# Side-chain replacements in a nanobody against bacterial acylphosphatase

The target was a bacterial acylphosphatase: MFARKSRDEVEGGGAAASDAAGGDTRRIHVRFVGQVQGVGFRWTSQRVAFDLGLTGWVRNEPDGSVSMELQGPSEAVATFFTRLLESYRRFPISYTIDSKEDIPPMPGETEFSVRF

The starting nanobody, numbered sequentially rather than by an antibody scheme: QVQLQESGGGLVQAGGSLRLSCAASGSTFSPDIYGWYRQAPGKEREFVAAIFIGGTTFYRDSVKGRFTISRDNAKNTVYLQMNSLKPEDTAVYYCLAGNFGYFGDFGYWGQGTQVTVSS

Predicted starting complex, target first:
């Protein structure tokens, strides 16, 4: 699923939706809620993104949530969430993804930054 | 390279208190995260408490309200105040430390200090 919903208007088209085309760059906007501030979440996200070659940004929000945009190959984007969860497997923090949406990729982005 | 040294363990009767300390030495680097784990004979090492550099704390449910973790960043030291001790708290207590982005299996463990709670 995921995201791979059957699309919609171009279905006569020649390409499988969102599959692994050579530059299958995916960009998502994600909102995390729960115990996500004060636990190094932004820095851990940055490190995991760096290790996976992903770009984007992450920011603490005033309401206690964390917002993130994450970009890269679809498989690396999916792996990010597993690696992030594993980074906290030794600590009983709890969070959920409140929203996760595909958005247009940003060409030329080269880093994953922490925003304030 | 960070080296961690625990102290403050010992024998105490049920209902008693102990205060564990763990000092980081051999390092000019301040850890972002300290934690305490424990291991009873024949069991796997289990999480007890953690404290992040911003002051956020986490506790295993069975110790919440009885144990308090704190840190002194100037001394690179973490403490575990253990009140209302029970025989099931008997274990070797290990300190660990790490930094953001590197702490999934962060490798700085202390040698451990024995805590024995007699009934």
């Amino acid at each position: 699923m995921f995201a791979r919903k059957s699309r919609d208007e171009v279905e006569g088209g020649g390409a499988a939706a969102s599959d692994a085309a050579g530059g299958d760059t995916r960009r998502i906007h994600v909102r995390f809620v729960g115990q996500v501030q004060g636990v190094g979440f932004r820095w851990t996200s940055q490190r995991v993104a760096f290790d996976l070659g992903l770009t984007g940004w992450v920011r603490n929000e005033p309401d206690g949530s964390v917002s993130m945009e994450l970009q890269g190959p679809s498989e690396a984007v999916a792996t990010f969430f597993t690696r992030l969860l594993e980074s906290y497997r030794r600590f009983p923090i709890s969070y959920t993804i409140d929203s996760k949406e595909d958005i247009p990729p940003m060409p030329g982005e080269t880093e994953f930054s922490v925003r304030f | 390279q960070v080296q961690l040294q625990e102290s403050g363990g010992g024998l105490v009767q049920a209902g008693g208190s102990l205060r564990l300390s763990c000092a980081a030495s051999g390092s000019t680097f301040s850890p972002d995260i300290y934690g305490w784990y424990r291991q009873a004979p024949g069991k796997e090492r289990e999480f007890v408490a953690a404290i992040f550099i911003g002051g956020t704390t986490f506790y295993r449910d069975s110790v919440k309200g009885r144990f308090t973790i704190s840190r002194d960043n100037a001394k690179n030291t973490v403490y575990l105040q253990m009140n209302s001790l029970k025989p099931e708290d008997t274990a070797v207590y290990y300190c660990l430390a790490g930094n953001f982005g590197y702490f999934g299996d962060f490798g700085y463990w202390g040698q451990g200090t024995q805590v024995t709670v007699s009934s």

Nothing was measured in the lab; every structure and every effect below came from computational prediction.

## F58Y and G101I

The F58Y/G101I mutant was predicted to bind more weakly than the running best, at this point the starting design. Binder Phe58 in CDR2 had rested against target Gln35, Val39, Pro92 and Ile93, while Gly101 in CDR3 had grazed target Thr44 and Arg47. The mutant could not be placed reliably, and neither replacement could be singled out.

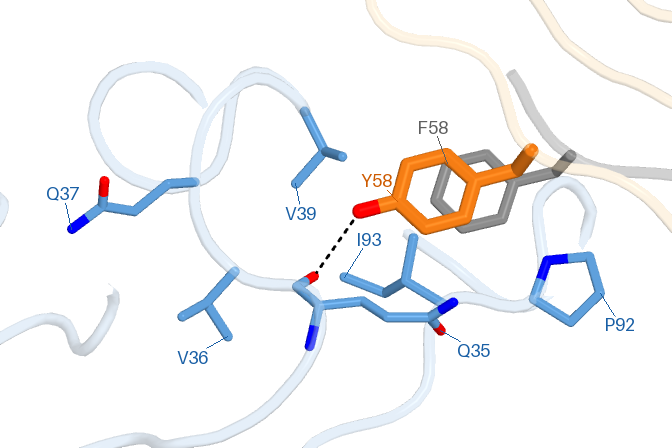
F58Y among target Gln35, Val39, Pro92 and Ile93, with the old side chain gray, the new one orange and target residues blue. Throughout, dashed lines are the polar contacts of just the one model drawn; a bond that most other predictions lack is treated as absent in the text.

## F58I, L96A and F103G

Carrying F58I, L96A and F103G, the binder was expected to be weaker than the running best. All three removed hydrophobic bulk, including the CDR3 Phe103 ring that had lain on target Ser87, although binder Leu96 had made no steady contact. No dependable complex emerged to show which loss mattered.

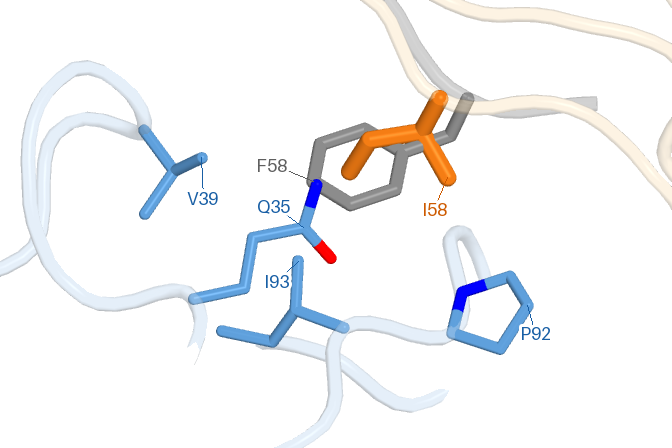
F58I beside target Gln35, Val39, Pro92 and Ile93.

## A50R

For A50R, computed binding was weaker than that of the running best. The methyl of Ala50 in CDR2 had sat against target Phe91. The mutant's placement was uncertain, but a long, charged arginine probably suited this close nonpolar contact poorly.

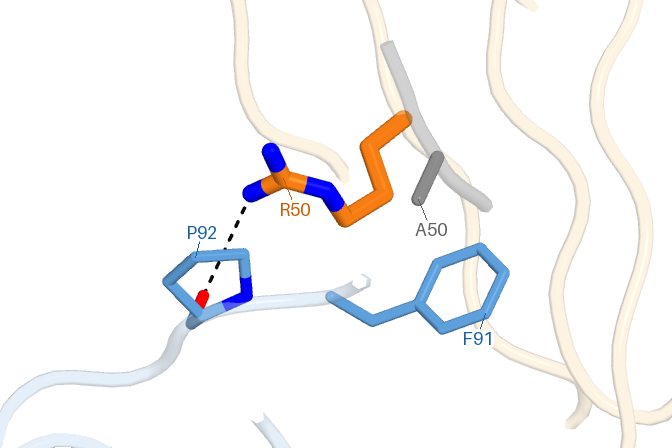
A50R next to target Phe91 and Pro92.

## T56S

With T56S, predicted binding deteriorated relative to the running best. Thr56 in CDR2 had hydrogen-bonded to the backbone of target Gly38 and leaned on target Val39. Serine keeps the hydroxyl but lacks the methyl, so lost packing was a plausible cause, though there was no trustworthy pose to check.

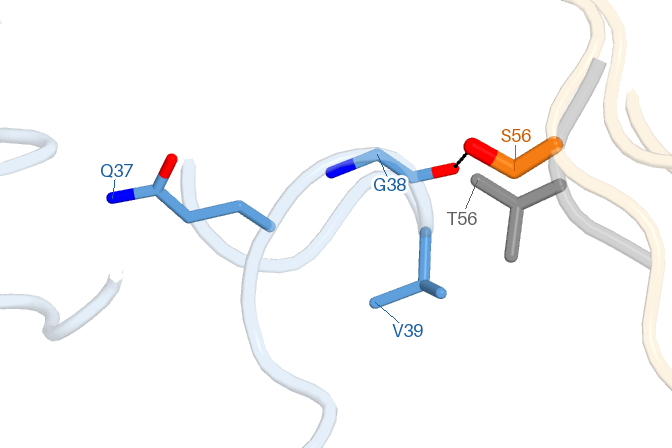
T56S alongside target Gln37, Gly38 and Val39.

## F58I, F103S and D105S

Compared with the running best, the binder carrying F58I, F103S and D105S showed a predicted gain in affinity, and all three were carried forward. The pose shifted: binder Ile58 kept only target Ile93 of its former partners, and binder Ser103 and Ser105 made no steady contact. Binder Leu96 now reached target Arg90, while binder Phe106 left target Phe91. These contacts did not clearly explain the gain.

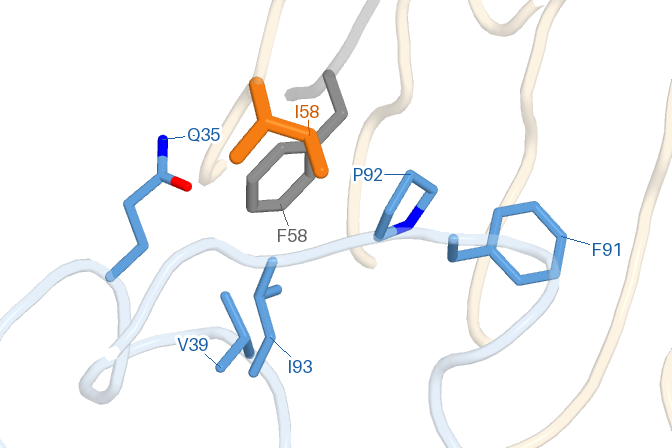
F58I with target Gln35, Val39, Phe91, Pro92 and Ile93.

## S103F and G107E

The calculations indicated that S103F with G107E favored complex formation, making this mutant the running best. In CDR3, the restored Phe103 lay against target Ser87 and Phe91, and Glu107 packed along target Arg90 and formed a salt bridge with it. Neither position had held a steady contact just before. The charge pair, the ring or both probably outweighed binder Ile58 losing target Ile93.

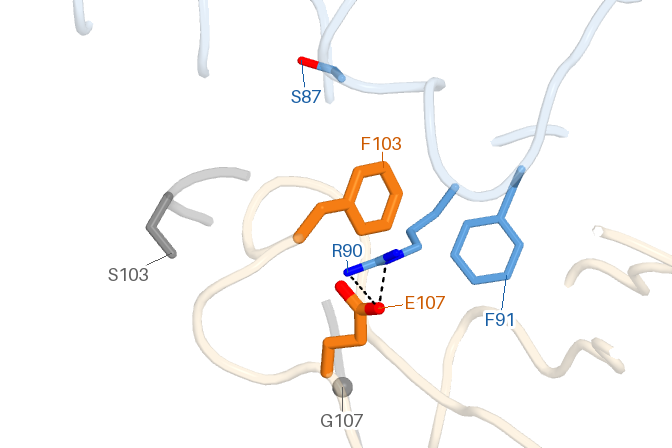
S103F and G107E near target Ser87, Arg90 and Phe91, with the old binder laid onto the new pose.

## I33A

The I33A mutant was predicted to be a far stronger binder than the running best and took its place. Like the isoleucine, Ala33 in CDR1 touched target Phe91, but the nanobody settled differently. Binder Asp32 gained a salt bridge to target Arg47, and binder Phe52 gained packing against target Tyr88 and Phe91. Binder Phe100 left target Val39 and Gly40, and binder Phe103 left target Ser87. The branched isoleucine had probably kept the surrounding residues from seating well.

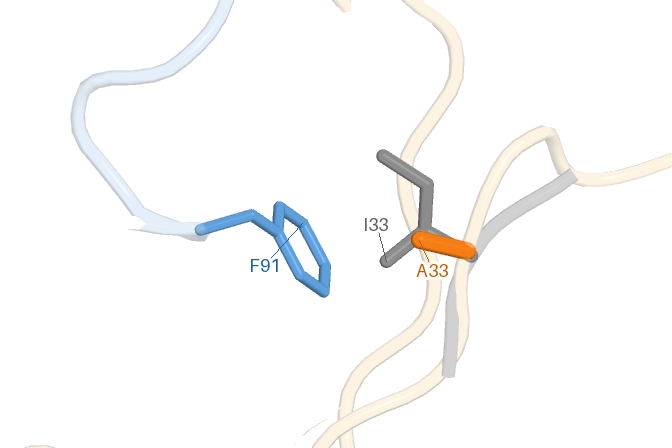
I33A against target Phe91, with the old binder laid onto the new pose.

## F52Y and G104Y

Carrying F52Y and G104Y, the binder was expected to be far weaker than the running best. Binder Tyr52 kept the ring's contacts with target Val39, Tyr88, Phe91 and Ile93 and added a hydrogen bond to the Phe91 backbone. However, binder Ala50 lost target Phe91, and binder Ile58 lost target Pro92. Accommodating the hydroxyl may have disturbed these neighbors, though binder Tyr104, which lost glycine's faint contact with target Arg83, could also have been responsible.

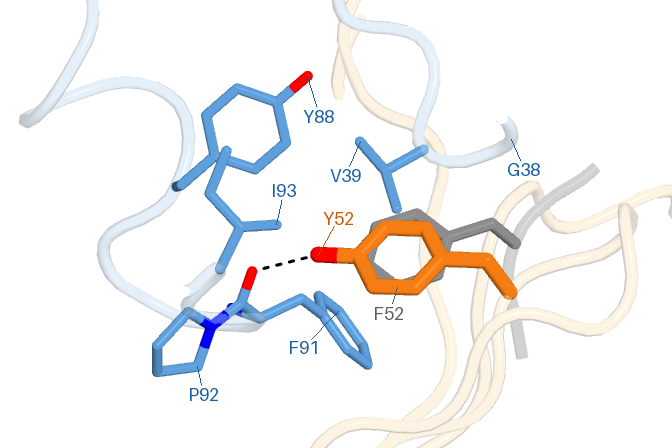
F52Y among target Val39, Tyr88, Phe91 and Ile93.

## F103T, F106P and E107L

For F103T, F106P and E107L together, computed binding was far weaker than that of the running best. Binder Leu107 still touched target Arg90 but could not form the salt bridge, and framework Trp109 lost that arginine. Binder Phe100 also let go of target Thr44 and Arg47. The two replaced phenylalanines had only skimmed the target, so the missing charge or a proline-distorted CDR3 seemed the likelier cause.

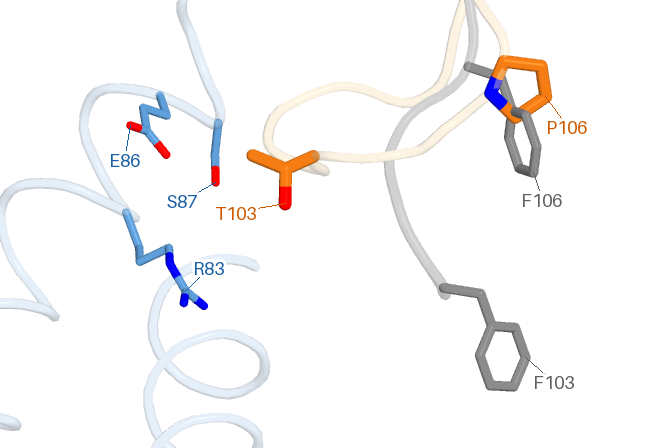
F103T and F106P near target Arg83, Glu86 and Ser87, with the old binder laid onto the new pose.

## F100W

With F100W, predicted binding deteriorated relative to the running best. Phe100 in CDR3 had nestled among target Thr44, Ser87, Tyr88 and Phe91. Tryptophan kept the backbone hydrogen bond to target Arg47 but lost Thr44 and Phe91, and the salt bridge from binder Asp32 disappeared. The indole was probably too large to sit as the phenyl ring had.

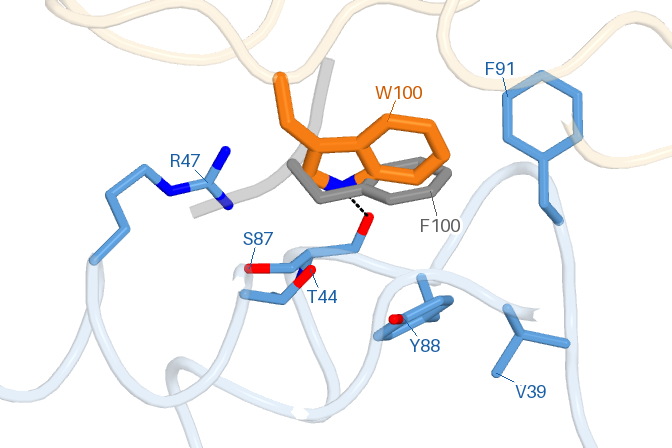
F100W among target Thr44, Arg47, Ser87, Tyr88 and Phe91.

## L96A, G101S and F106Y

Compared with the running best, the binder carrying L96A, G101S and F106Y showed a large predicted loss of affinity. Binder Leu96 had pressed against target Arg90 and Phe91, whereas binder Gly101 and Phe106 had made only glancing contacts. Shortening the leucine was a reasonable suspect, but three simultaneous replacements and an unresolved pose left that unproven.

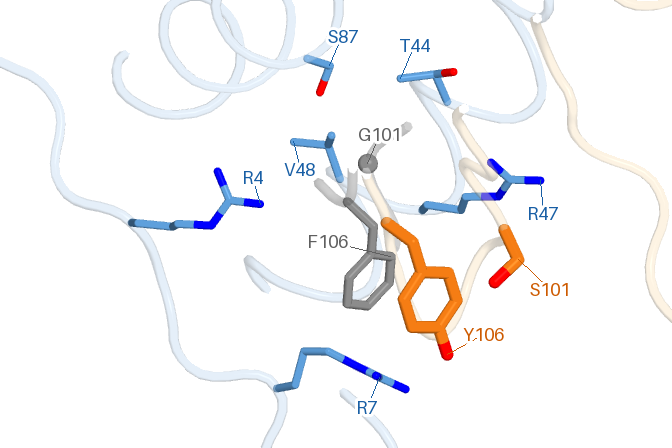
G101S and F106Y near target Arg4, Thr44, Arg47 and Ser87, with the mutant laid onto the earlier design's pose.

## A50I

The calculations indicated that A50I strongly disfavored complex formation relative to the running best. Binder Ala50 had still abutted target Phe91, and the mutant found no convincing placement. Since hydrophobic isoleucine and charged arginine both fared poorly here, size was the likely problem.

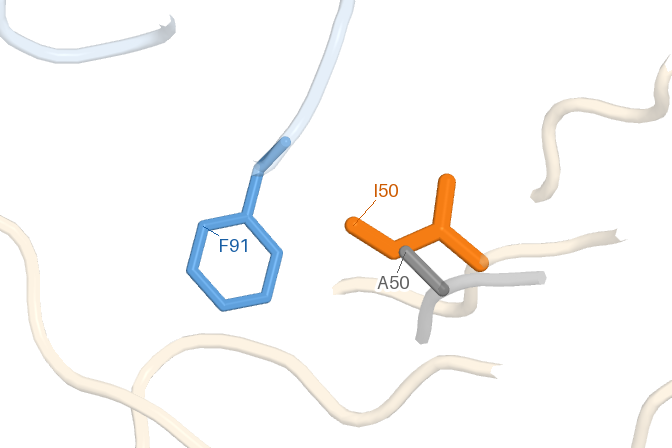
A50I facing target Phe91.

## T56V and G101K

The T56V/G101K mutant was predicted to bind about as well as the running best and was not kept. Binder Val56 lost the hydrogen bond to target Gly38 but still contacted Gly38 and Val39, while the backbone of binder Lys101 bonded to target Arg47. The pose shifted, trading several contacts and breaking the salt bridge from binder Asp32. Either the threonine hydroxyl was dispensable or gains elsewhere offset its loss.

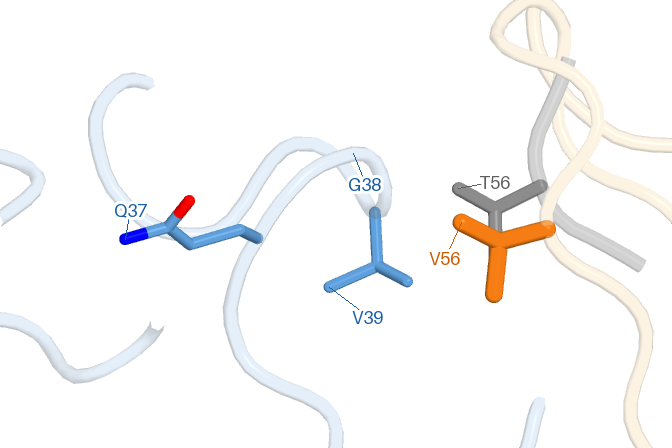
T56V alongside target Gln37, Gly38 and Val39.

## Y34H and L96D

Carrying Y34H and L96D, the binder was expected to be weaker than the running best. Binder Asp96 gained a salt bridge to target Arg90 but gave up leucine's contact with target Phe91, which CDR1 position 34 only brushed before and after. The pose moved, separating binder Asp32 from target Arg47 and binder Phe52 from target Tyr88. The new charge pair apparently could not repay these losses, although the histidine's share was unknown.

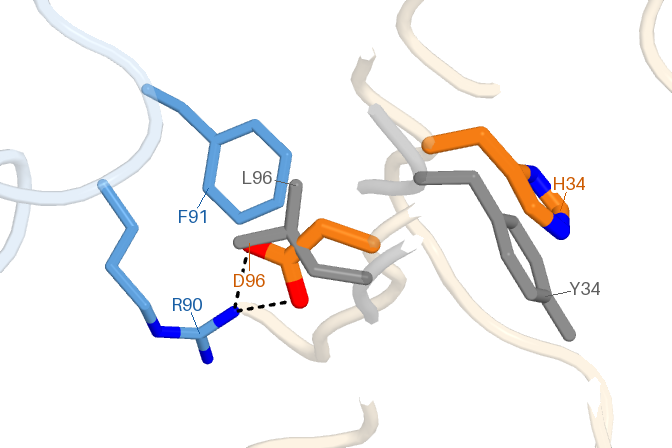
L96D and Y34H beside target Arg90 and Phe91.

## Y34M, T56S and S105D

For Y34M, T56S and S105D together, computed binding was weaker than that of the running best. Binder Ser56 kept the hydrogen bond to target Gly38 but lost target Val39, while binder positions 34 and 105 had little contact either way. This agreed with the earlier lone T56S in suggesting that the methyl mattered.

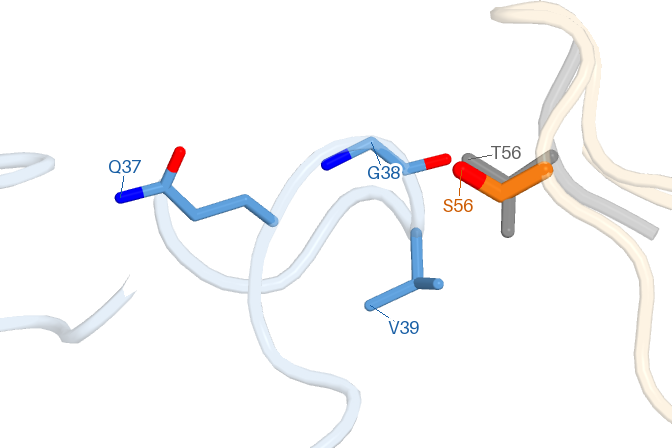
T56S next to target Gln37, Gly38 and Val39.

## I58N and Y102E

With I58N and Y102E, predicted binding deteriorated sharply relative to the running best. Binder Asn58 exchanged packing against target Pro92 for a hydrogen bond to its backbone. In CDR3, Tyr102 had lain along target Arg47, but Glu102 ended up against target Asp51. Binder Asp32 and Phe100 also lost their polar links to Arg47. Repulsion between the carboxylates plausibly contributed, though neither replacement was tested alone.

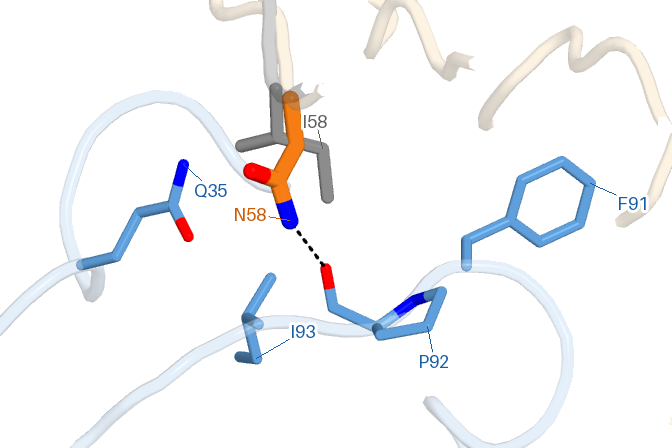
I58N near target Gln35, Phe91, Pro92 and Ile93.

## F52I and G54S

Compared with the running best, the binder carrying F52I and G54S showed a large predicted drop in affinity. In CDR2, Ile52 retained target Val39 but no longer reached Tyr88, Phe91 or Ile93, while Ser54 turned a faint contact with target Gly38 into a hydrogen bond to its backbone. Binder Asp32 and Phe100 again released target Arg47. Losing the broad aromatic face was the likelier cause.

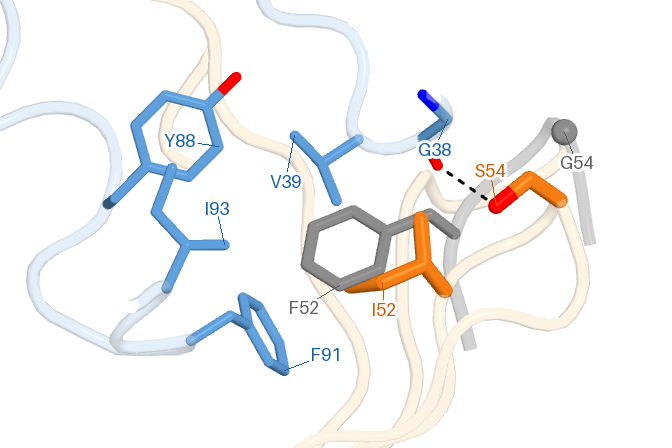
F52I and G54S among target Gly38, Val39, Tyr88, Phe91 and Ile93.

## G104W

The calculations indicated that G104W disfavored complex formation relative to the running best. Gly104 in CDR3 had scarcely reached target Arg83; tryptophan found no steady partner, and binder Phe100 lost target Ser87. Direct contacts explained little, so the loop may have depended on glycine's flexibility.

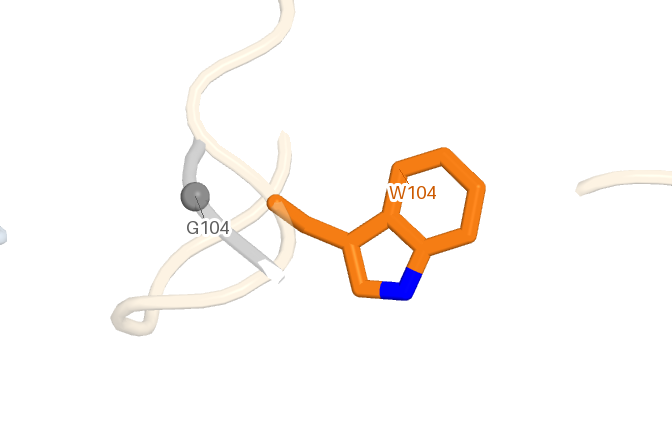
G104W, with the old binder laid onto the new pose and no target residue close enough to draw.

## F103S

The F103S mutant was predicted to bind much like the running best, which stayed in place. Binder Phe103 had only grazed target Lys5, Ser6, Asp51 and Arg83, and serine still brushed the latter two. In this pose, the ring seemed to contribute little.

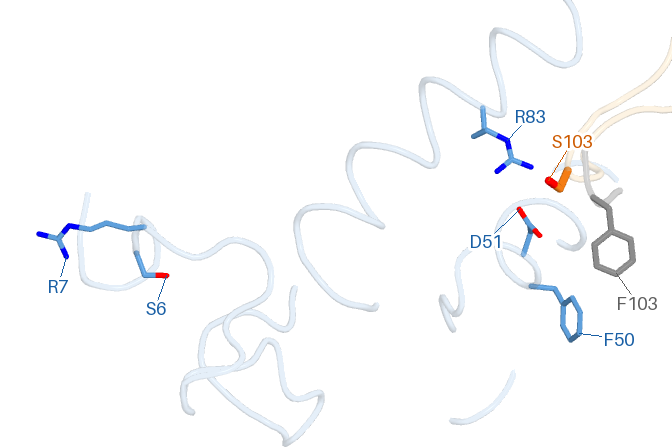
F103S near target Ser6, Asp51 and Arg83.

## The overall best design

The top-ranked design carried I33A, F58I, D105S and G107E. It was predicted to bind far better than the start, with a confidently modelled interface.

Its sequence: QVQLQESGGGLVQAGGSLRLSCAASGSTFSPDAYGWYRQAPGKEREFVAAIFIGGTTIYRDSVKGRFTISRDNAKNTVYLQMNSLKPEDTAVYYCLAGNFGYFGSFEYWGQGTQVTVSS

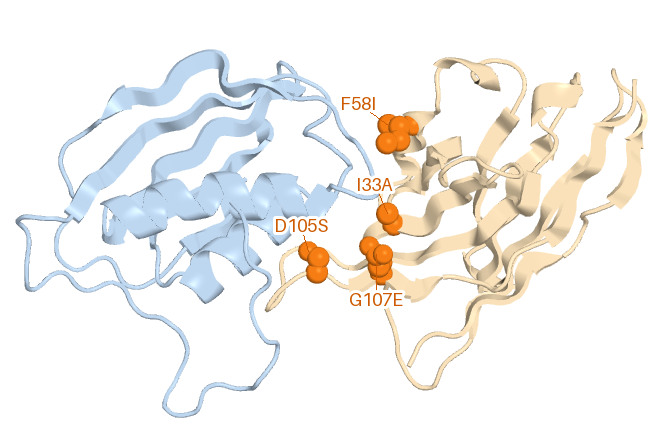
The whole final complex, with the target pale blue, the binder pale orange and side chains that differ from the start as orange spheres.

## What this target wants from a binder

The predictions favored a close hydrophobic fit around target Phe91. On the binder, that meant small alanines at 33 and 50, phenylalanines at 52 and 100, and probably leucine at 96. Framework Phe47 and CDR2 Ile58 covered the adjacent target Pro92. At binder position 56, a branched side chain such as threonine appeared to suit target Gly38 and Val39.

Two target arginines anchored the polar side of the modelled interface. Arg90 paired with binder Glu107 and lay against framework Tyr37 and Trp109, with Tyr37 also bonding to its backbone. Arg47 was held by binder Asp32, the Tyr102 ring and the Phe100 backbone. Binder position 103 tolerated either phenylalanine or serine in the final pose, while 104 was best left as glycine.

The predictions argued against bulk at binder positions 33, 50 and 104, tryptophan at 100 and serine at 56. Less directly, since these came in combinations, they argued against replacing Phe52, removing the charge at 107, or placing acids at 96 or 102. Mutants that gained a hydrogen bond or salt bridge while giving up packing around target Phe91 and Pro92 were repeatedly predicted to bind more weakly.